# Shaping a minibinder against human Mucin-6

Mucin-6 (MUC6) target sequence: GHCSLEGGSFVTTFDARPYRFHGTCTYILLQSPQLPEDGALMAVYDKSGVSHSETSLVAVVYLSRQDKIVISQDEVVTNNGEAKWLPYKTRNITVFRQTSTHLQMATSFGLELVVQLRPIFQAYVTVGPQFRGQTRGLCGNFNGDTTDDFTTSMGIAEGTASLFVDSWRAGNCPAALERETDPCS

Starting binder sequence: SMKRIRVYIEVEGDPEKIEEAALKIEEIAKELGVEVIVFVREEDGKTVVVIFVEGDEEKVKEFVERVREILKELGAKVEVEEEEL

Computed backbone of the complex, before any changes:
């Protein structure tokens, strides 16, 4: 299964449903019982400099009971707040530089993350077949049916991306200050 | 204390009641200066709320105590596990 985070907040789910949203928060990309130690993959979005209402990916976070691995657009990789030299290895996770412009996080539990650092910060999530039908978050439920990929954190299938995305906000959003006035409106 | 810890809190109970408490939980996190990540999962047909909280040890422990009391007053089952970083 493949999920992509590209350009100006474009997402394509594991079931190949494309959508776009505008938001300035940390969002759950992927949660699954297949991720050990209550793991979750998250994405951080912030305003881009092009339009006051436009947002883009600024970091990807893998959080579990033991680890909080952050890969940011500043090309810095941290675990639990400490910068790490690459290749960086834990029991189940290896983070390494794939190319001059790409980093890769490989895991023993079927999750792979490739992060394009340049020219645009983008992310590509790959999960093994054991994840089929067992995912939740912005990457959808991986059940082969695009009509319910917009399932909220409360289990409600929505028809619009905005309600779906809003439901997957994690509690680490910058305060209401991130809702800056759009001067074009 | 200069020590940072991360605490994992697992909450099982009525999701609507837990959601109503979320505002108080967020306010406590802001007051104490701790970082919080909250997400919901299903386990054996039951809704479970997972809270990761990280920060200064004394502040995180205070957060856990205040949040545990709120959730237990709502009838939620609360499990807590500490991890040293």
């Amino acid at each position: 299964g493949h999920c992509s985070l590209e350009g100006g907040s474009f997402v394509t789910t594991f079931d190949a449903r494309p959508y776009r949203f505008h938001g300035t928060c940390t969002y759950i990309l992927l949660q699954s019982p297949q991720l050990p130690e209550d793991g979750a993959l998250m994405a951080v979005y912030d305003k881009s400099g092009v339009s006051h209402s436009e947002t883009s990916l600024v970091a990807v976070v893998y959080l579990s009971r033991q680890d909080k691995i952050v890969i940011s657009q500043d090309e810095v990789v941290t675990n639990n707040g400490e910068a790490k030299w690459l290749p960086y290895k834990t029991r189940n996770i290896t983070v390494f530089r794939q190319t001059s412009t790409h980093l890769q996080m490989a895991t023993s539990f079927g999750l792979e993350l490739v992060v394009q650092l340049r020219p645009i910060f983008q992310a590509y999530v790959t999960v093994g077949p054991q994840f089929r039908g067992q995912t939740r978050g912005l990457c959808g439920n991986f059940n082969g049916d695009t009509t319910d990929d917009f399932t909220t954190s409360m289990g409600i299938a929505e028809g619009t991306a905005s309600l779906f995305v809003d439901s997957w906000r994690a509690g680490n959003c910058p305060a209401a200050l991130e809702r800056e006035t759009d001067p074009c409106s | 204390s200069m020590k940072r810890i991360r605490v994992y809190i697992e909450v099982e109970g009525d999701p609507e009641k837990i959601e109503e408490a979320a505002l108080k939980i967020e306010e406590i996190a802001k007051e104490l200066g701790v970082e919080v990540i909250v997400f919901v999962r299903e386990e054996d047909g039951k809704t479970v709320v997972v809270i990761f909280v990280e920060g200064d040890e004394e502040k995180v422990k205070e957060f856990v105590e205040r949040v545990r009391e709120i959730l237990k007053e709502l009838g939620a089952k609360v499990e807590v596990e500490e991890e040293e970083l």

Every structure and binding outcome here comes from prediction rather than measurement.

## The binder's second strand

What happens when the binder takes isoleucine in place of Val36, phenylalanine in place of Ile37 and leucine in place of Phe52? Predicted affinity hardly moves, so the starting design stays. Position 37 trades the target's Leu63 and Ala170 for Thr26 and Lys68, keeping Met42. The smaller Leu52 holds the target's Leu63 but releases Ser64 and Arg65.

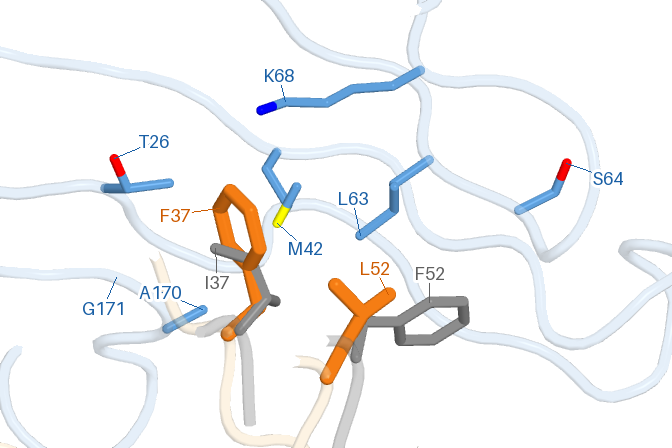
Binder substitutions Phe37 and Leu52 with target Met42 and Leu63, showing old side chains in gray, new ones in orange and target residues in blue. Only one of the repeated predictions is pictured each time, with dashes for its possible hydrogen bonds; the discussion ignores those that don't recur across predictions.

Does serine in place of Val36 matter? By the model, binding is about as likely as before, and the substitution is dropped. Either side chain only grazes the target's loop at Gly171 and Asn172, which may explain the indifference.

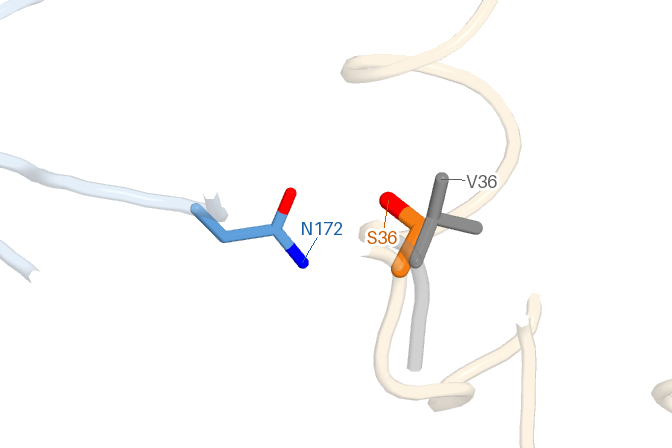
Serine in place of Val36, near target Asn172.

And phenylalanine in place of Ile37, alone? Predicted affinity increases, making this the best design so far. The ring keeps the target's Met42 and Leu63 and exchanges Ala170 for Lys68, while the binder's Phe39 also settles against Met42 and Leu63. A larger hydrophobic side chain plausibly covers this nonpolar patch better.

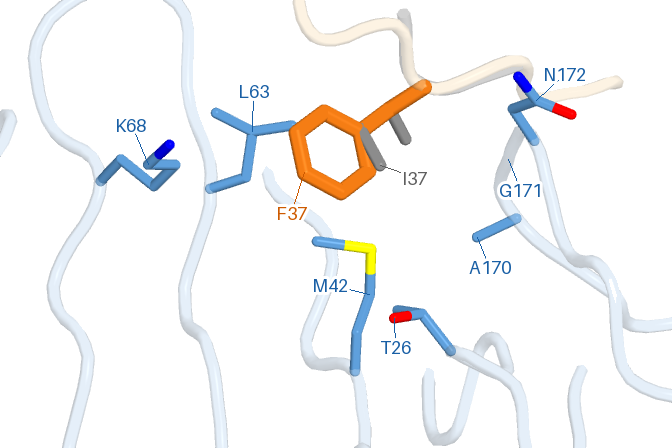
Phenylalanine in place of Ile37, with target Met42, Leu63 and Lys68.

What about tyrosine in place of Val38, with serine in place of Leu85? The pair is predicted to destabilize the complex and is discarded. Tyr38 keeps the backbone hydrogen bond to the target's Ala170 and adds packing there, but little Ser85 scarcely reaches the target's Asn80, where leucine rested. The binder's Glu35 also loses its salt bridge to target Lys68. Either substitution could be responsible.

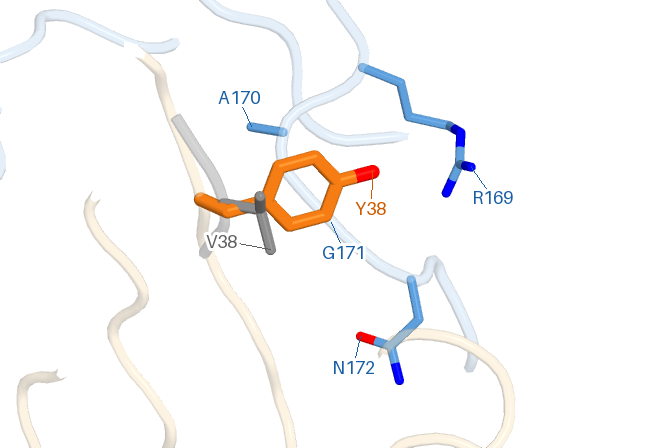
Tyrosine in place of Val38, beside target Ala170 and Gly171.

## The sheet facing the target's Leu63 and Lys68

How does the third strand respond to leucine in place of Phe52 and tyrosine in place of Glu54? Together they are predicted to boost binding, and both are kept. Leu52 touches only the target's Leu63, while Tyr54 gives up a salt bridge to target Lys68 and lies against both Lys68 and Leu63. The new ring may compensate for the one removed.

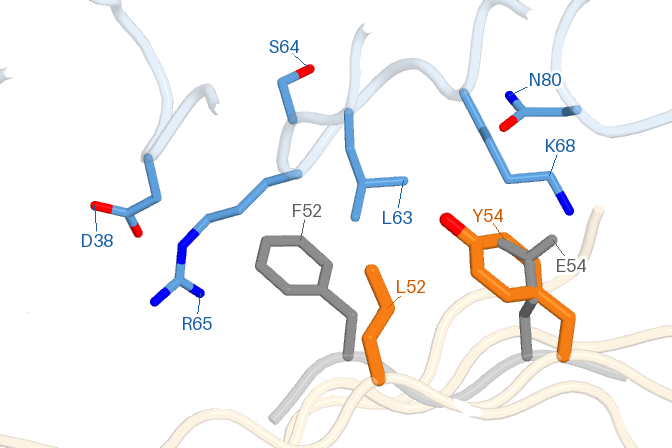
Binder substitutions Leu52 and Tyr54, with target Leu63 and Lys68.

What follows from tyrosine in place of Val40 and glutamate in place of Tyr54? Predicted affinity decreases, so neither stays. Tyr40 keeps its backbone hydrogen bond to the target's Gln31 and extends its packing from Ser153 to Met154. Glu54 recovers the salt bridge but forfeits the ring's packing. This trial cannot separate the two effects.

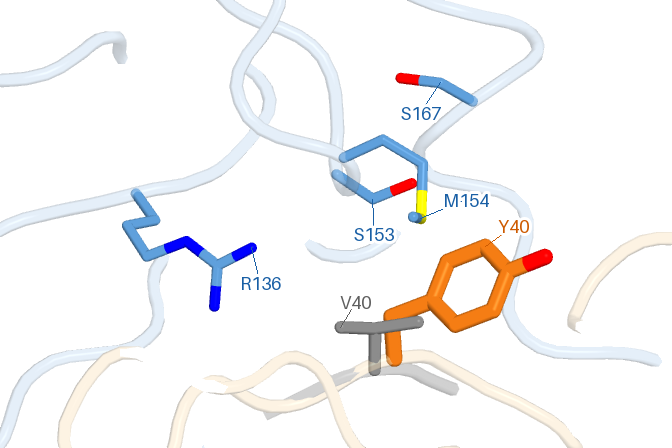
Tyrosine in place of Val40, with target Ser153 and Met154.

Do tryptophan in place of Phe39, valine in place of Leu52 and glutamate in place of Tyr54 change things? Predicted affinity is about level, and they are set aside. The binder shifts on the target, yet Trp39 still covers target Ile28, Met42 and Leu63, losing Ala170. Val52 still meets target Leu63, and Glu54 pairs with target Lys68.

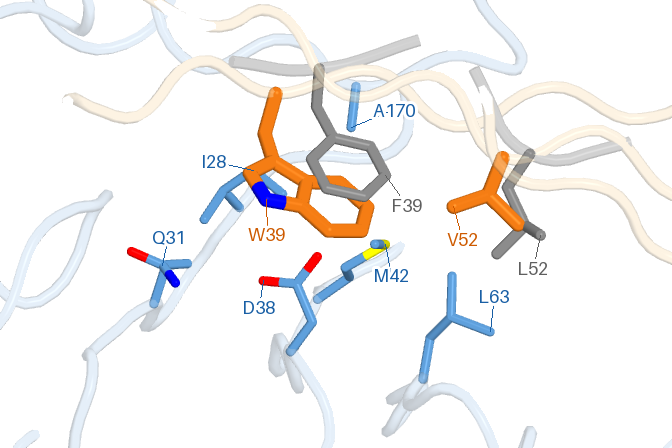
Binder substitutions Trp39 and Val52, with target Ile28, Met42 and Leu63.

What of tyrosine in place of Arg6 and threonine in place of Tyr54? This variant is far less likely to bind, by the model, and is dropped. Arg6 had hydrogen-bonded to the backbone of the target's Arg65, and Tyr54 had covered target Leu63 and Lys68. Losing both may unmoor the binder, but its placement is too uncertain to read new contacts.

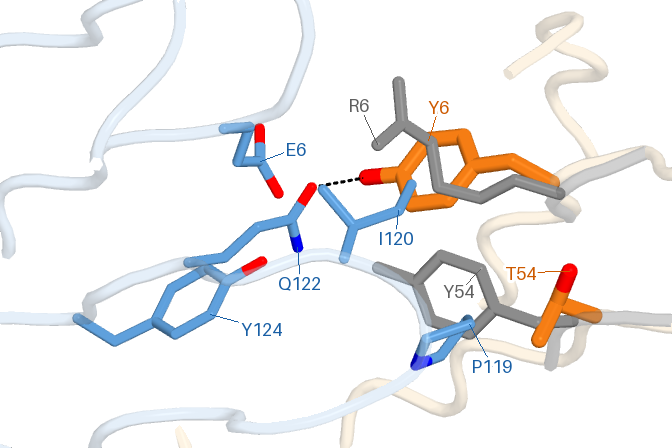
Binder substitutions Tyr6 and Thr54, with the old binder overlaid on the new pose and target Pro119 and Tyr124 drawn.

## The binder's helix and the end of its second strand

How does tyrosine in place of Leu23 fare alongside glutamate in place of Tyr54? The combination is predicted to diminish binding and is not kept. Leu23 only brushed the target's Arg169, whereas Tyr23 lies against target Leu177 and hydrogen-bonds to Glu180. However, Glu54 trades packing for its salt bridge, and the binder's Phe37 leaves target Met42. Added contacts need not mean a better design.

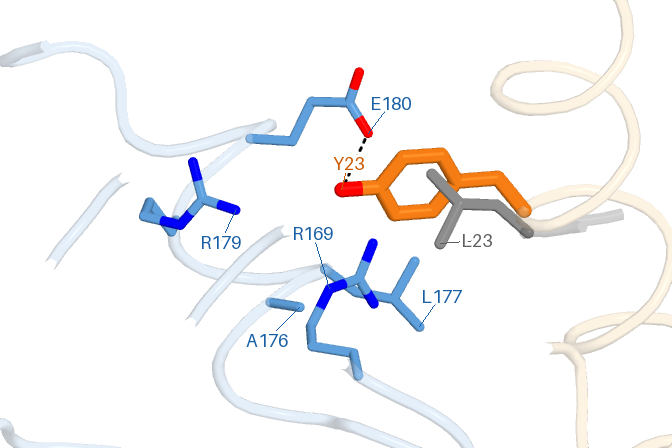
Tyrosine in place of Leu23, with target Leu177 and Glu180.

And isoleucine in place of Val40, again with glutamate in place of Tyr54? Predicted affinity increases slightly, and both carry forward. Ile40 meets the target's Gln31 and Ser153 just as valine did, while Glu54 now both rests against target Lys68 and pairs with its charge. The contacts offer no clear cause for the small gain.

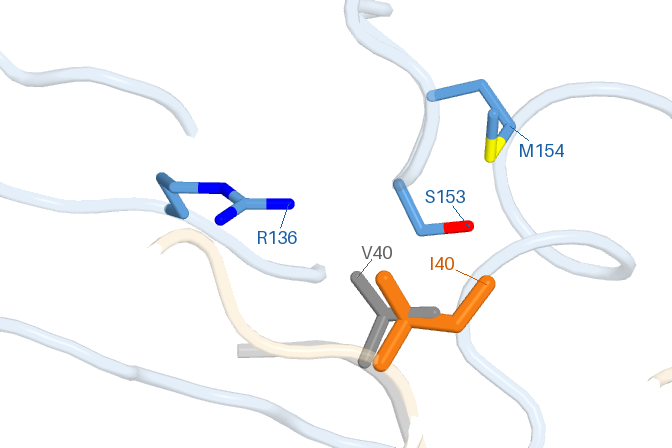
Isoleucine in place of Val40, near target Ser153.

What does tryptophan in place of Glu42 do? It is predicted to destabilize the complex greatly, so glutamate stays. A salt bridge with the target's Arg136 gives way to packing against Arg136 and Pro33. Since this substitution comes alone, the lost negative charge, the added bulk or both are the likely cause.

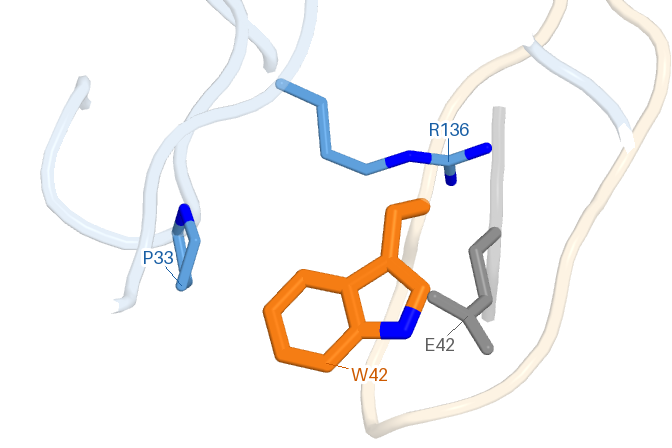
Tryptophan in place of Glu42, with target Pro33 and Arg136.

Is there a difference with tyrosine in place of Phe39 and valine in place of Ile40? Predicted binding is essentially unchanged, and the best design so far stands. Tyr39 keeps the target's Ile28 and Ala170 and adds Met42 and Leu63, while Val40 repeats isoleucine's contacts. Position 39 seems to tolerate different aromatic rings.

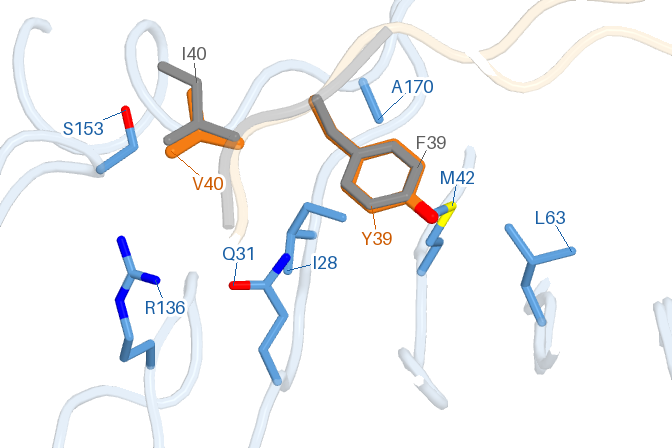
Binder substitutions Tyr39 and Val40, with target Ile28, Met42 and Ser153.

What comes of alanine in place of Leu23, threonine in place of Val36 and valine in place of Ile40? Predicted affinity decreases sharply, and all are discarded. Position 23 has no lasting target contact either way, and Thr36 gains hydrogen bonds to target Asn172. But Val40's backbone bond moves from target Gln31 to Arg136, and the binder's Phe39 leaves target Ile28 and Ala170. The strand may be sitting differently.

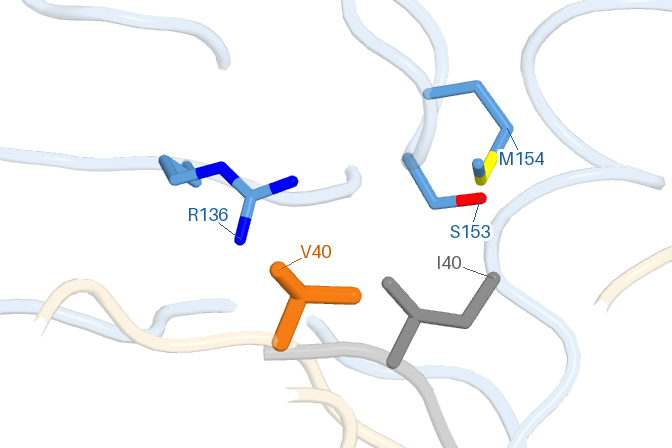
Valine in place of Ile40, with target Arg136 and Ser153.

Suppose valine in place of Ile40 comes with leucine in place of Phe37? This pair is predicted to stabilize the complex and is adopted. Val40 preserves isoleucine's contacts, and Leu37 adds the target's Ala170 to Thr26 and Met42. The binder's Val38 gains a backbone hydrogen bond to target Gly171, suggesting a closer fit of strand to loop.

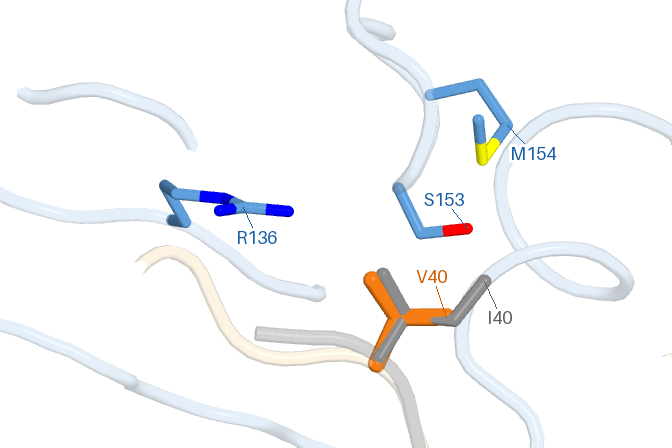
Valine in place of Ile40, near target Ser153 and Met154.

## The polar edges of the sheet

What happens with tyrosine in place of Arg6, glutamate in place of Tyr8 and tryptophan in place of Glu83? They are predicted to diminish binding severely and are dropped. Previously, Arg6 hydrogen-bonded to target Asn80, Tyr8 to the backbone of target Ser64, and Glu83 formed a salt bridge with target Arg65. That polar network may help position the binder, which the model can no longer place reliably.

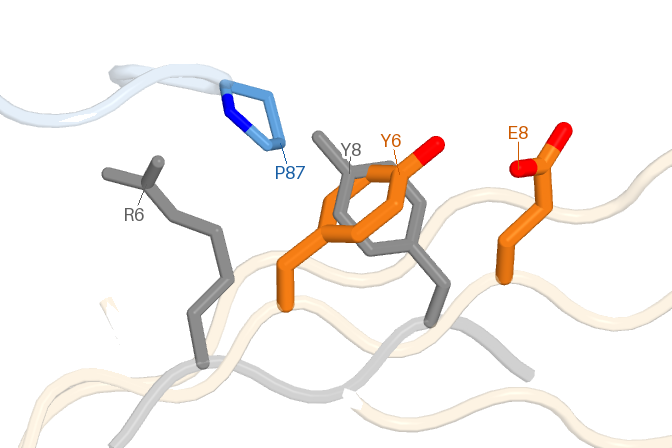
Binder substitutions Tyr6 and Glu8, with the old binder overlaid on the new pose and target Pro87 drawn.

How about aspartate in place of Glu35, phenylalanine in place of Leu37 and threonine in place of Val48? By the model, this design is much less likely to bind, and it is set aside. Glu35 had paired with target Lys68, Leu37 had covered target Met42, and Val48 had no regular target partner. With no dependable new arrangement, causes are speculative: aspartate may be too short, or threonine may disturb the binder's fold.

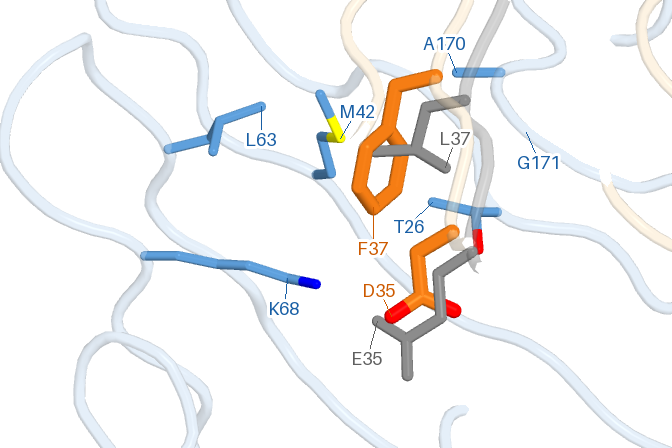
Binder substitutions Phe37 and Asp35, with target Met42 and Lys68.

## Around the target's Met154 and Gly171

What if phenylalanine in place of Leu37 comes instead with leucine in place of both Glu19 and Thr47? Predicted affinity increases, giving a new best design so far. Phe37 keeps leucine's partners, Leu47 rests on the target's Met154 as threonine did, and Leu19 just brushes that methionine, where glutamate had no steady contact. Nonpolar neighbours may suit Met154, though the contacts do not settle the cause.

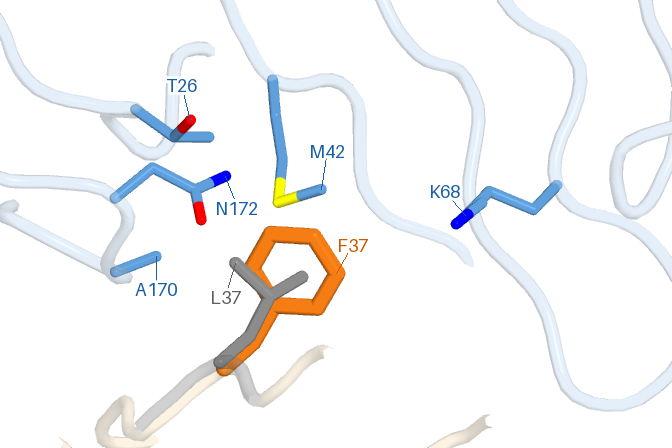
Phenylalanine in place of Leu37, with target Thr26, Met42 and Ala170.

What do tyrosine in place of Glu26 and tryptophan in place of Leu52 bring? They are predicted to boost binding, and both stay. Tyr26 exchanges a salt bridge with the target's Arg169 for packing against Gly171 and Asn172. Trp52 extends from target Leu63 to Lys68, which loses its salt bridge to the binder's Glu54. Broad aromatic surfaces may outweigh those charge pairs, though neither substitution is tested alone.

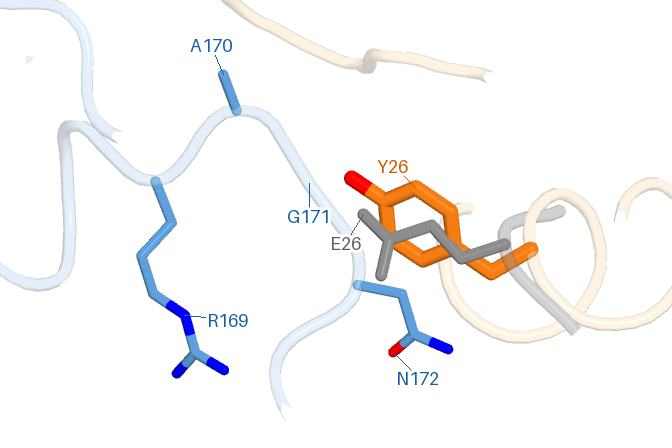
Tyrosine in place of Glu26, with target Arg169, Gly171 and Asn172.

## The whole interface

The overall best design has this sequence: SMKRIRVYIEVEGDPEKILEAALKIYEIAKELGVEVFVFVREEDGKLVVVIWVEGDEEKVKEFVERVREILKELGAKVEVEEEEL

It is far more likely to bind than the starting design, by the model, and differs from it at Leu19, Tyr26, Phe37, Leu47 and Trp52.

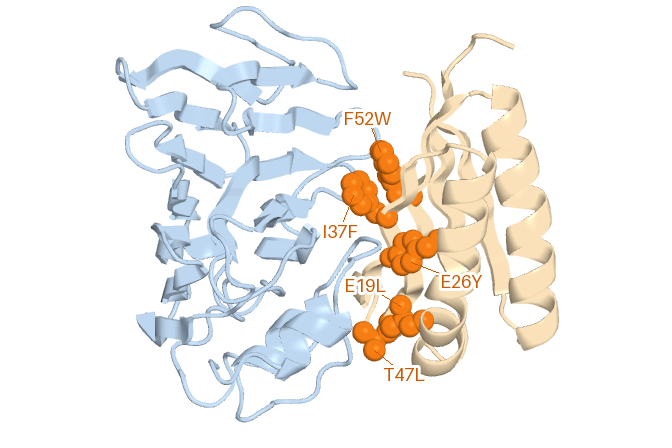
The final complex, with the target pale blue, the binder pale orange and side chains that differ from the start as orange spheres.

So what does Mucin-6 want from a binder? The predictions favor a hydrophobic sheet face over the target's Ile28, Met42, Leu63 and Ala170. On the binder, that means phenylalanine or leucine at 37, an aromatic ring at 39 and a hydrophobic residue at 52, with tryptophan there doing best in the company of Tyr26. Positions 38 and 40 supply backbone hydrogen bonds, for which valine suffices, and leucines at 19 and 47 appear welcome beside the target's Met154.

Around this centre, the predictions favor keeping the binder's polar partners: Arg6, Tyr8, Glu81 and Glu83 near target Ser64 and Arg65, Glu35 opposite target Lys68, Arg41 opposite target Asp38, and Glu42 beside target Arg136. They argue most directly against tryptophan at 42. With less certainty, because those substitutions come in groups, they also discourage tyrosine at 6, 23, 38 or 40 and shortening Glu35.